# A nanobody against the CBM6 domain of xylanase A

The target was the CBM6 domain, a carbohydrate-binding module, of endo-1,4-beta-xylanase A from *Thermoclostridium stercorarium*. The site spanned beta strands and neighbouring loops that mix aromatic, proline and polar side chains.

Target sequence: SNIQAEDYDSSYGPNLQIFSLPGGGSAIGYIENGYSTTYKNIDFGDGATSVTARVATQNATTIQVRLGSPSGTLLGTIYVGSTGSFDTYRDVSATISNTAGVKDIVLVFSGPVNVDWFVFS

Starting nanobody: EVQLVESGGGVVQPGRSLRLSCAASGFTISRYAMHWVRQAPGKGLEWIGNIFLNGNTLYNPSLKSLVTISRDDSTNTLYLQMNSLRAEDTAIYYCARSQGGPPKDILYFDSWGKGTLVTVSS

Predicted starting complex, target first:
């Protein structure tokens, strides 16, 4: 099921904000290069090879998916093209290394992007 | 329509204080990061500071001791308090909104007011 981006267990990002979306739910934003969010105890079950994130951004950027810490093993990189604005959300997918069982996951950001949710499959 | 209207500018003596206002309409200011920016004669735009959705503020380090940014959500108004004004504070002062991006990167500001002129002169 979808992981709500605002439900992180910890983060690095002094200016990171959580905000409500007009259609319901929440997102994180005001993200800068080097920010990260950590999600503990994510259950990959028998394995996942893909990540999908619902994102909005003015300029192209990347989100790294890492194990355990912001410097942990890189599972994959989500390449996010411009969606036209910070309020225009689209789903973007990327391949990740096959990951199974219960893991802590860290998103590491290279620049501004708003994130509603993400999911492994 | 998103609109921002600054007011409170004018001529003020050095050493005095001045509070500028920015009335917002067409959106709720507590849902966005809101900024103050100024432009002195012959100079580029200088970011003064902002207030985030959660009420936290950031300031340009060179101005930090001289300025305070606040907002009144019930009147949808942003404020800039400036103290101990100096001749070099003469500028057009703008308020602006951002929906994302780094706080001082003005290329991410999607709405701007027309500005209000502050002249500090003896």

Residues are numbered sequentially along each chain, not by an antibody scheme. At the start, the nanobody's three binding loops, CDR1 to CDR3, converged on target Tyr30. CDR2 also covered target Asn15, Gln17 and Phe19, while CDR3 reached Glu32, Gln58, Asn59, Phe86 and Pro112.

All structures and binding effects described here came from computation, not experiment. Each variant was made from, and compared with, the best design so far, called the parent.

## 1. Leu53Pro + Gln99Phe

Leu53Pro + Gln99Phe was predicted to boost binding. In CDR2, proline kept leucine's packing against target Gln17, Phe19 and Tyr30. In CDR3, where glutamine had only grazed the surface, Phe99 lay against target Phe86 and Asp87 and made backbone hydrogen bonds to Tyr30 and Asn114. Binder Arg31 also gained a hydrogen bond to target Ser20. A stiffer CDR2, a better-seated CDR3 or both could have been responsible. This variant became the parent.

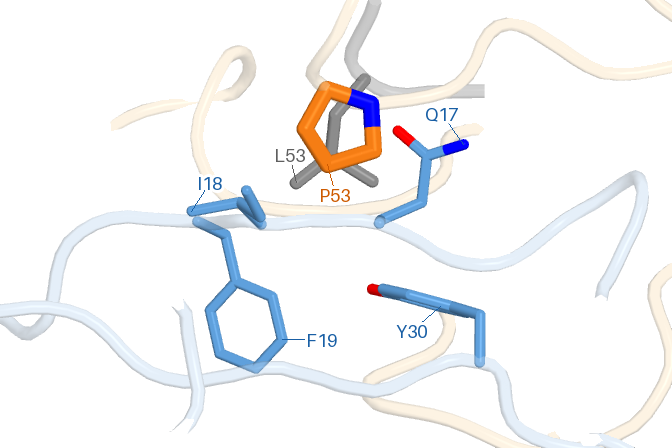
Leu53Pro beside target Gln17, Phe19 and Tyr30, with the old side chain gray, the new one orange and target residues blue. Dashes in these pictures mark polar contacts in a single prediction; the discussion ignores those that don't recur across predictions.

## 2. Arg31Leu + Phe52Asn

With Arg31Leu + Phe52Asn, predicted binding was greatly reduced, and no reliable binding geometry emerged. Leucine could not replace arginine's hydrogen bond to target Ser20, and asparagine lacked the ring that had covered target Asn15, Gln17 and Tyr30. Losing that ring was a plausible cause, although the substitutions were not tested separately.

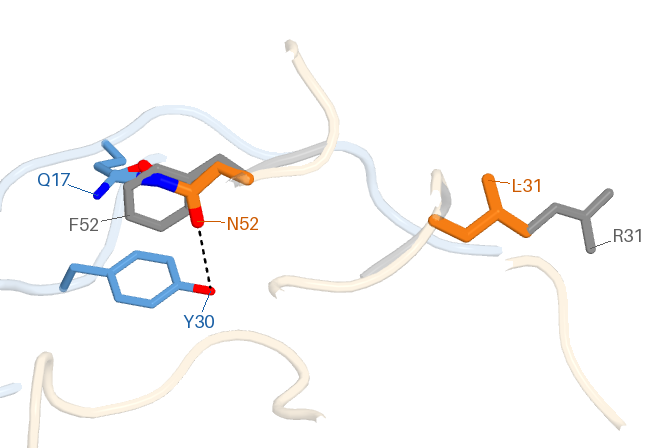
Phe52Asn and Arg31Leu with target Gln17 and Tyr30, the old binder overlaid on the new pose.

## 3. Pro102Tyr

Pro102Tyr made the nanobody less likely to bind, by the model. The CDR3 proline had only brushed target Glu32 and Pro112, whereas tyrosine packed against both, and binder Arg31 resettled against target Ser20 and Leu21. These added contacts did not explain the decline; proline may have been holding the loop in a useful shape.

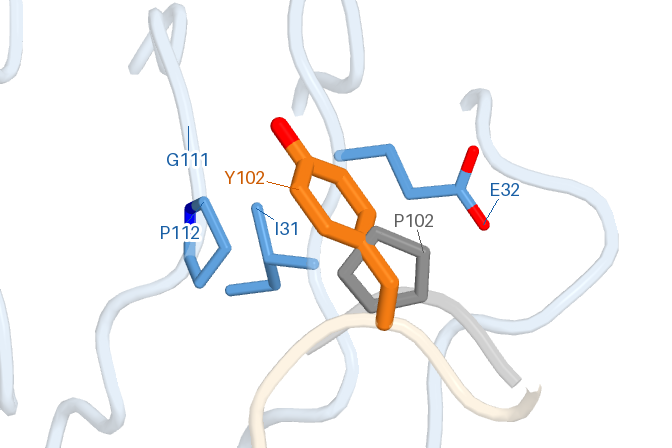
Pro102Tyr beside target Glu32 and Pro112.

## 4. Tyr32Trp + Ala33Val + Asn54Met

Tyr32Trp + Ala33Val + Asn54Met was predicted to diminish binding sharply, leaving the nanobody's placement uncertain. In the parent, CDR1 Tyr32 skimmed target Pro22 and Tyr30, Ala33 nestled against Tyr30 with a backbone hydrogen bond, and the backbone of CDR2 Asn54 bonded to target Gln17. Such bonds need close approach, which any of the larger side chains might have prevented.

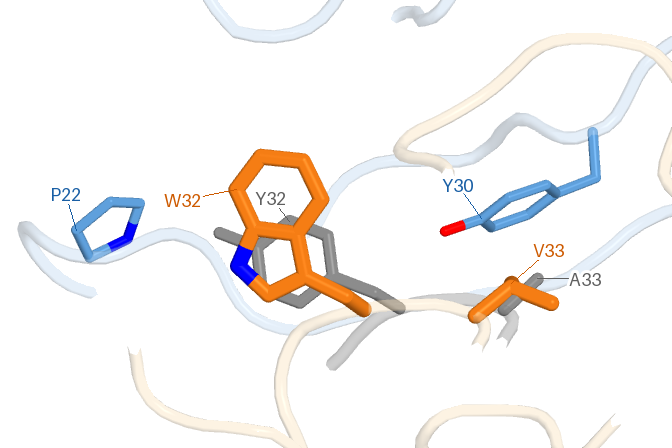
Ala33Val and Tyr32Trp beside target Pro22 and Tyr30.

## 5. Ala33Leu + Ser98Trp

Ala33Leu + Ser98Trp greatly reduced predicted binding. Both small residues had bonded to target Tyr30 through their backbones, and those bonds vanished as the nanobody shifted. Leu33 and Trp98 found packing around target Gln17 and Tyr30, but binder Pro53 left Gln17 and Phe19. The added bulk apparently traded a close fit for a poorer one.

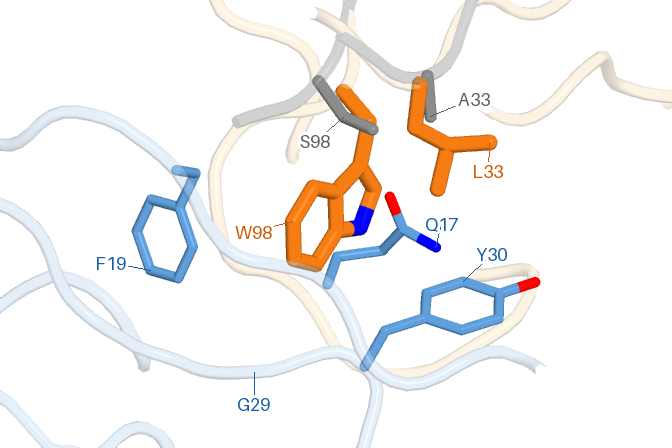
Ser98Trp and Ala33Leu with target Gln17, Phe19 and Tyr30, the old binder overlaid on the new pose.

## 6. Arg31Tyr

Arg31Tyr improved predicted binding. The CDR1 arginine had offered target Ser20 a hydrogen bond, whereas tyrosine lay along Ser20, Leu21 and Pro22. A flat ring probably suited this partly nonpolar stretch better than a flexible, charged chain. The substitution was carried forward.

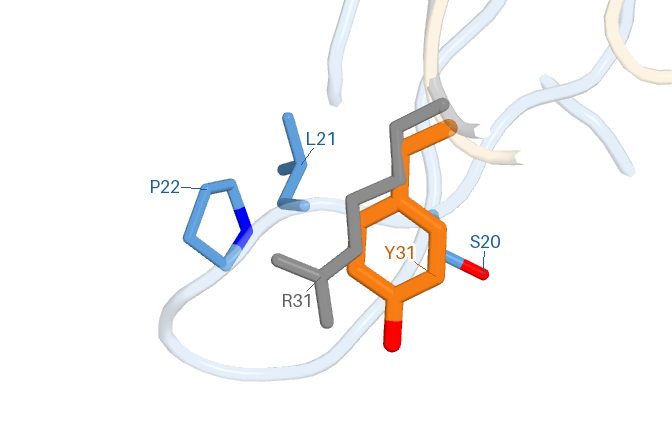
Arg31Tyr beside target Ser20, Leu21 and Pro22.

## 7. Ser98Trp

Ser98Trp alone left the nanobody far less likely to bind, by the model. Serine's backbone had bonded to target Tyr30, but with tryptophan no dependable complex was predicted. This CDR3 substitution was therefore damaging even without Ala33Leu, probably because the indole ring had too little room.

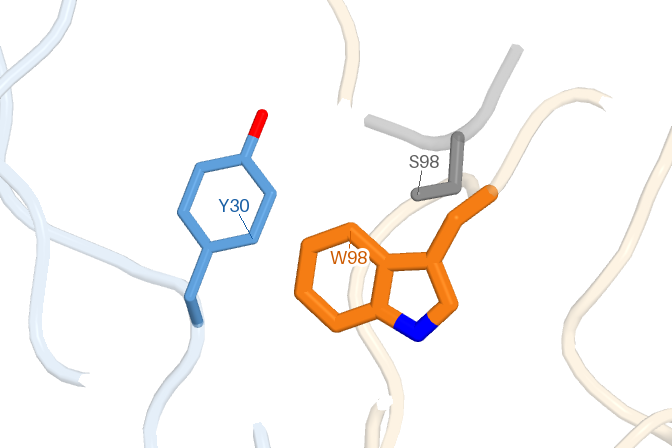
Ser98Trp beside target Tyr30.

## 8. Pro53Leu + Ser98Asp + Pro103Ala

For Pro53Leu + Ser98Asp + Pro103Ala, predicted binding was sharply reduced, and the nanobody could not be placed reliably. Leu53 had fitted against target Gln17, Phe19 and Tyr30 in the starting design, and Pro103 only grazed target Asn15 and Glu32. Suspicion thus fell on burying a charged Asp98 beside target Tyr30, though its effect was not isolated.

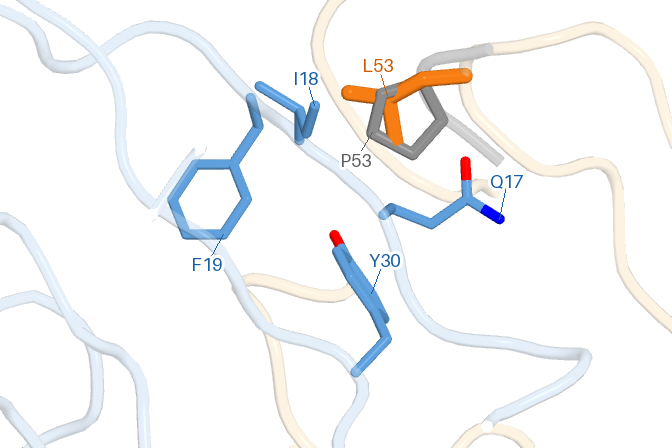
Pro53Leu beside target Gln17, Phe19 and Tyr30.

## 9. Pro53Tyr

Pro53Tyr was predicted to diminish binding severely, and yielded no trustworthy arrangement of the complex. Proline, like leucine before it, had tucked against target Gln17, Phe19 and Tyr30. That niche seemed to accept aliphatic side chains but not a long, rigid aromatic one.

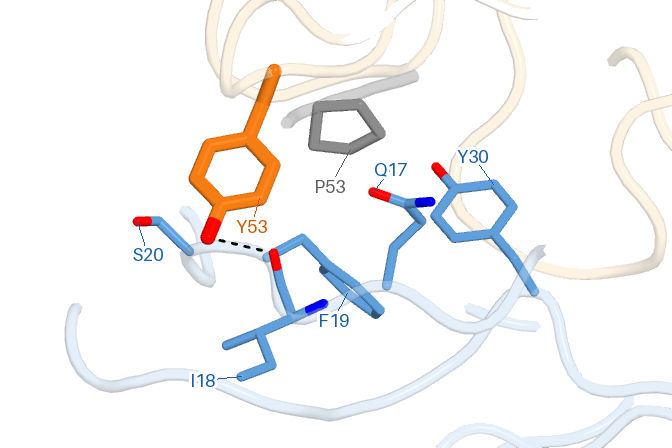
Pro53Tyr beside target Gln17, Phe19, Ser20 and Tyr30.

## 10. Tyr32Ile + Tyr108Arg

By the model, Tyr32Ile + Tyr108Arg made binding far less likely. CDR3 Tyr108 had spread across target Gln58, Phe86 and Pro112, whereas arginine supplied only a hydrogen bond to Gln58. Ile32 gained packing on target Phe19 as binder Pro53 lost it, and binder Tyr31 no longer packed against Ser20 and Leu21. New polar contacts apparently could not repay the packing lost in both regions.

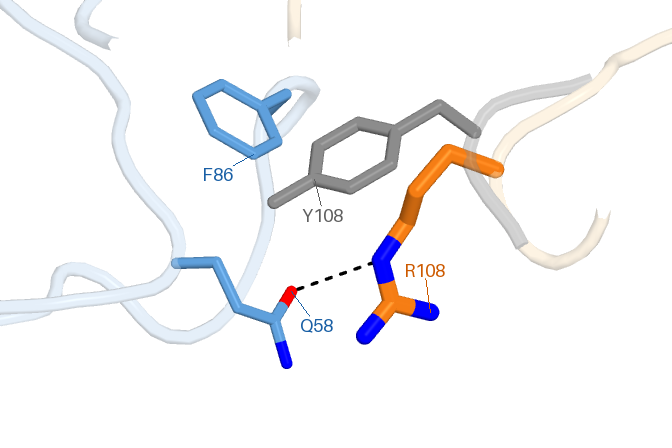
Tyr108Arg with target Gln58 and Phe86, the old binder overlaid on the new pose.

## 11. Ser98Phe

Ser98Phe greatly reduced predicted binding and left the complex without a credible geometry. Like tryptophan, phenylalanine was probably too large for a position whose backbone had approached target Tyr30 closely enough to hydrogen-bond.

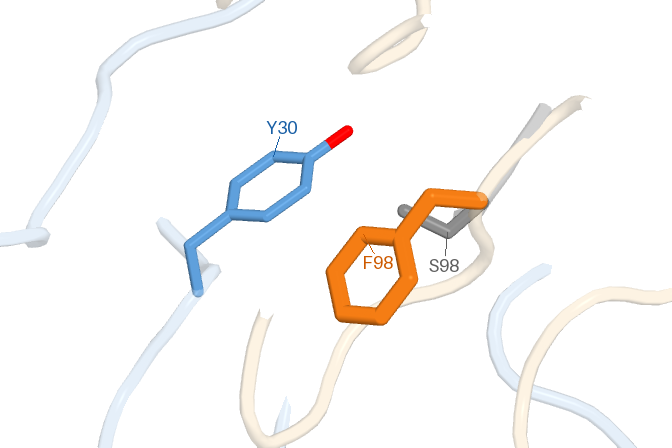
Ser98Phe beside target Tyr30.

## 12. Phe99Asp + Phe109Leu

With Phe99Asp + Phe109Leu, predicted binding was essentially unchanged, and the parent was retained. Asp99 still met target Phe86 and Asn114, but lost the backbone bond to Tyr30 and brought a like charge near Asp87. That target aspartate gained a salt bridge from binder Arg97 and a hydrogen bond from binder Tyr32, perhaps offsetting the cost. Neither residue at binder position 109 made lasting contact.

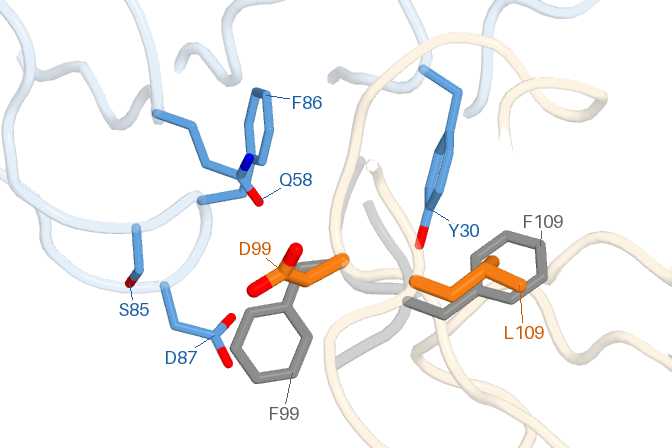
Phe99Asp and Phe109Leu with target Tyr30, Gln58, Phe86 and Asp87.

## 13. Phe52Tyr

Phe52Tyr was predicted to diminish binding. The ring still covered target Asn15, Gln17 and Tyr30, but binder Tyr31, Phe99 and Tyr108 lost contacts with target Leu21, Asn114 and Gln58, respectively. Accommodating the extra hydroxyl may have loosened distant parts of the interface.

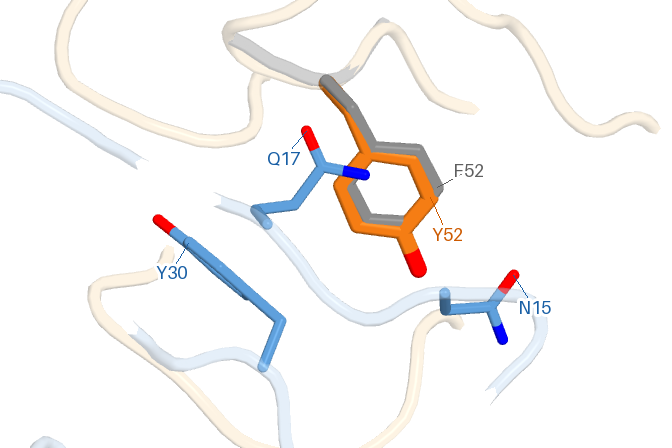
Phe52Tyr beside target Asn15, Gln17 and Tyr30.

## 14. Tyr31Asn + Lys104Ser

Tyr31Asn + Lys104Ser reduced predicted binding. Asparagine merely skimmed the surface where tyrosine had rested on target Ser20, Leu21 and Pro22. Binder position 104 had no stable contact before or after, so the lost ring was the likelier cause, though an indirect effect on CDR3 remained possible.

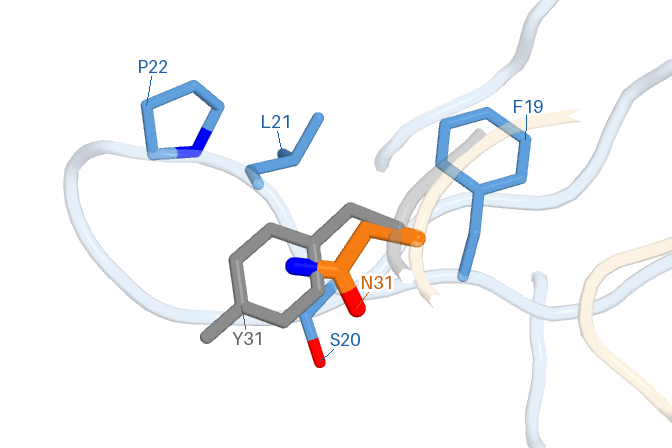
Tyr31Asn beside target Phe19, Ser20, Leu21 and Pro22.

## 15. Phe99Pro + Leu107Glu + Phe109Met

Phe99Pro + Leu107Glu + Phe109Met made the nanobody more likely to bind, by the model. Pro99 kept the packing on target Phe86 and the backbone bond to Asn114, though not the bond to Tyr30. Glu107 bonded through its backbone to target Gln58, which leucine had only brushed, while Met109 made no lasting contact.

Binder Arg97 gained a salt bridge to target Asp87, although the like-charged binder Asp110 also drew near, and binder Pro102 settled on target Pro112. Together the substitutions may have reshaped CDR3 favorably, and all were carried forward.

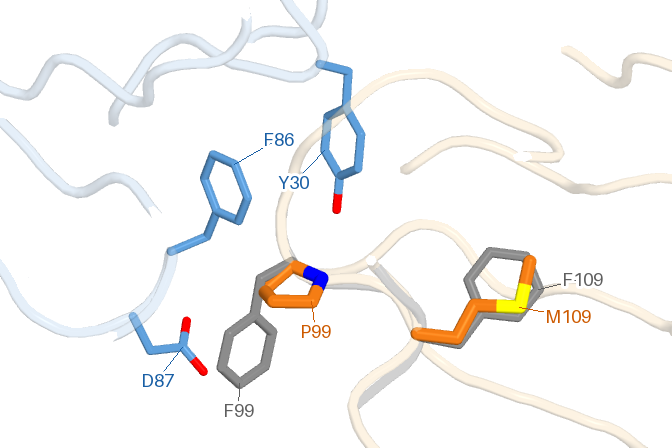
Phe99Pro and Phe109Met with target Tyr30, Phe86 and Asp87.

## 16. Tyr31Asn + Pro99Gln

Tyr31Asn + Pro99Gln left predicted binding about the same, so the parent stood. Asn31 packed only on target Ser20, and binder Arg97 lost its salt bridge. Gln99 kept the backbone bond to target Asn114 and added packing and a hydrogen bond with Asp87, which may have compensated.

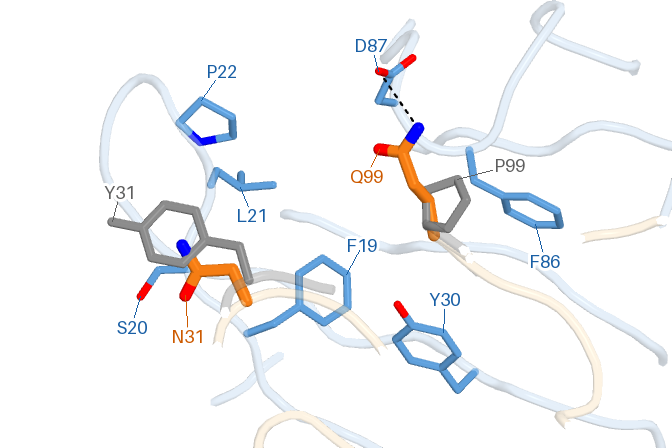
Pro99Gln and Tyr31Asn with target Ser20, Pro22, Phe86 and Asp87.

## What this target wants from a binder

The best design was variant 15, which differed from the start by Arg31Tyr + Leu53Pro + Gln99Pro + Leu107Glu + Phe109Met and had greatly improved predicted binding.

Final nanobody: EVQLVESGGGVVQPGRSLRLSCAASGFTISYYAMHWVRQAPGKGLEWIGNIFPNGNTLYNPSLKSLVTISRDDSTNTLYLQMNSLRAEDTAIYYCARSPGGPPKDIEYMDSWGKGTLVTVSS

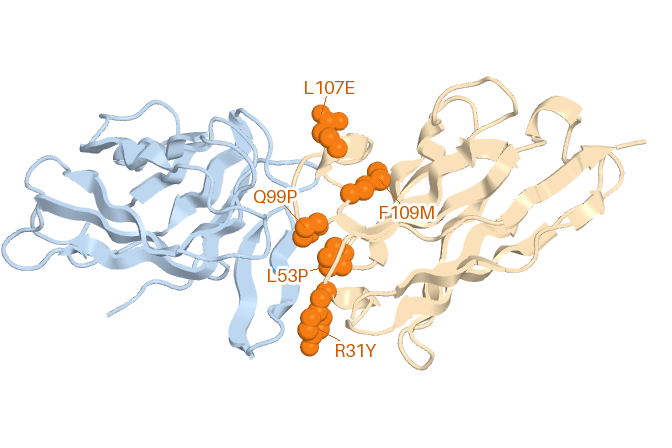
The final complex, with the target pale blue, the binder pale orange and side chains that differ from the start as orange spheres.

The predictions favored a snug fit around target Tyr30, built from small binder residues at Ala33 and Ser98, phenylalanine at 52 and a compact Pro53. On the flanks they favored aromatic packing, with binder Tyr108 on target Gln58 and Phe86, and binder Tyr31 along target Ser20 to Pro22, although Asn31 was tolerated alongside Gln99. Binder position 99 accepted varied side chains in variants that kept its backbone bond to target Asn114 and engaged Asp87, either directly or through binder Arg97.

The clearest things to avoid were aromatic bulk at binder positions 53 and 98, and tyrosine at 52 or 102. Judged only from combined substitutions, the predictions also disfavored enlarging Ala33, placing a negative charge at 98, and replacing the rings at 52 or 108 with polar side chains.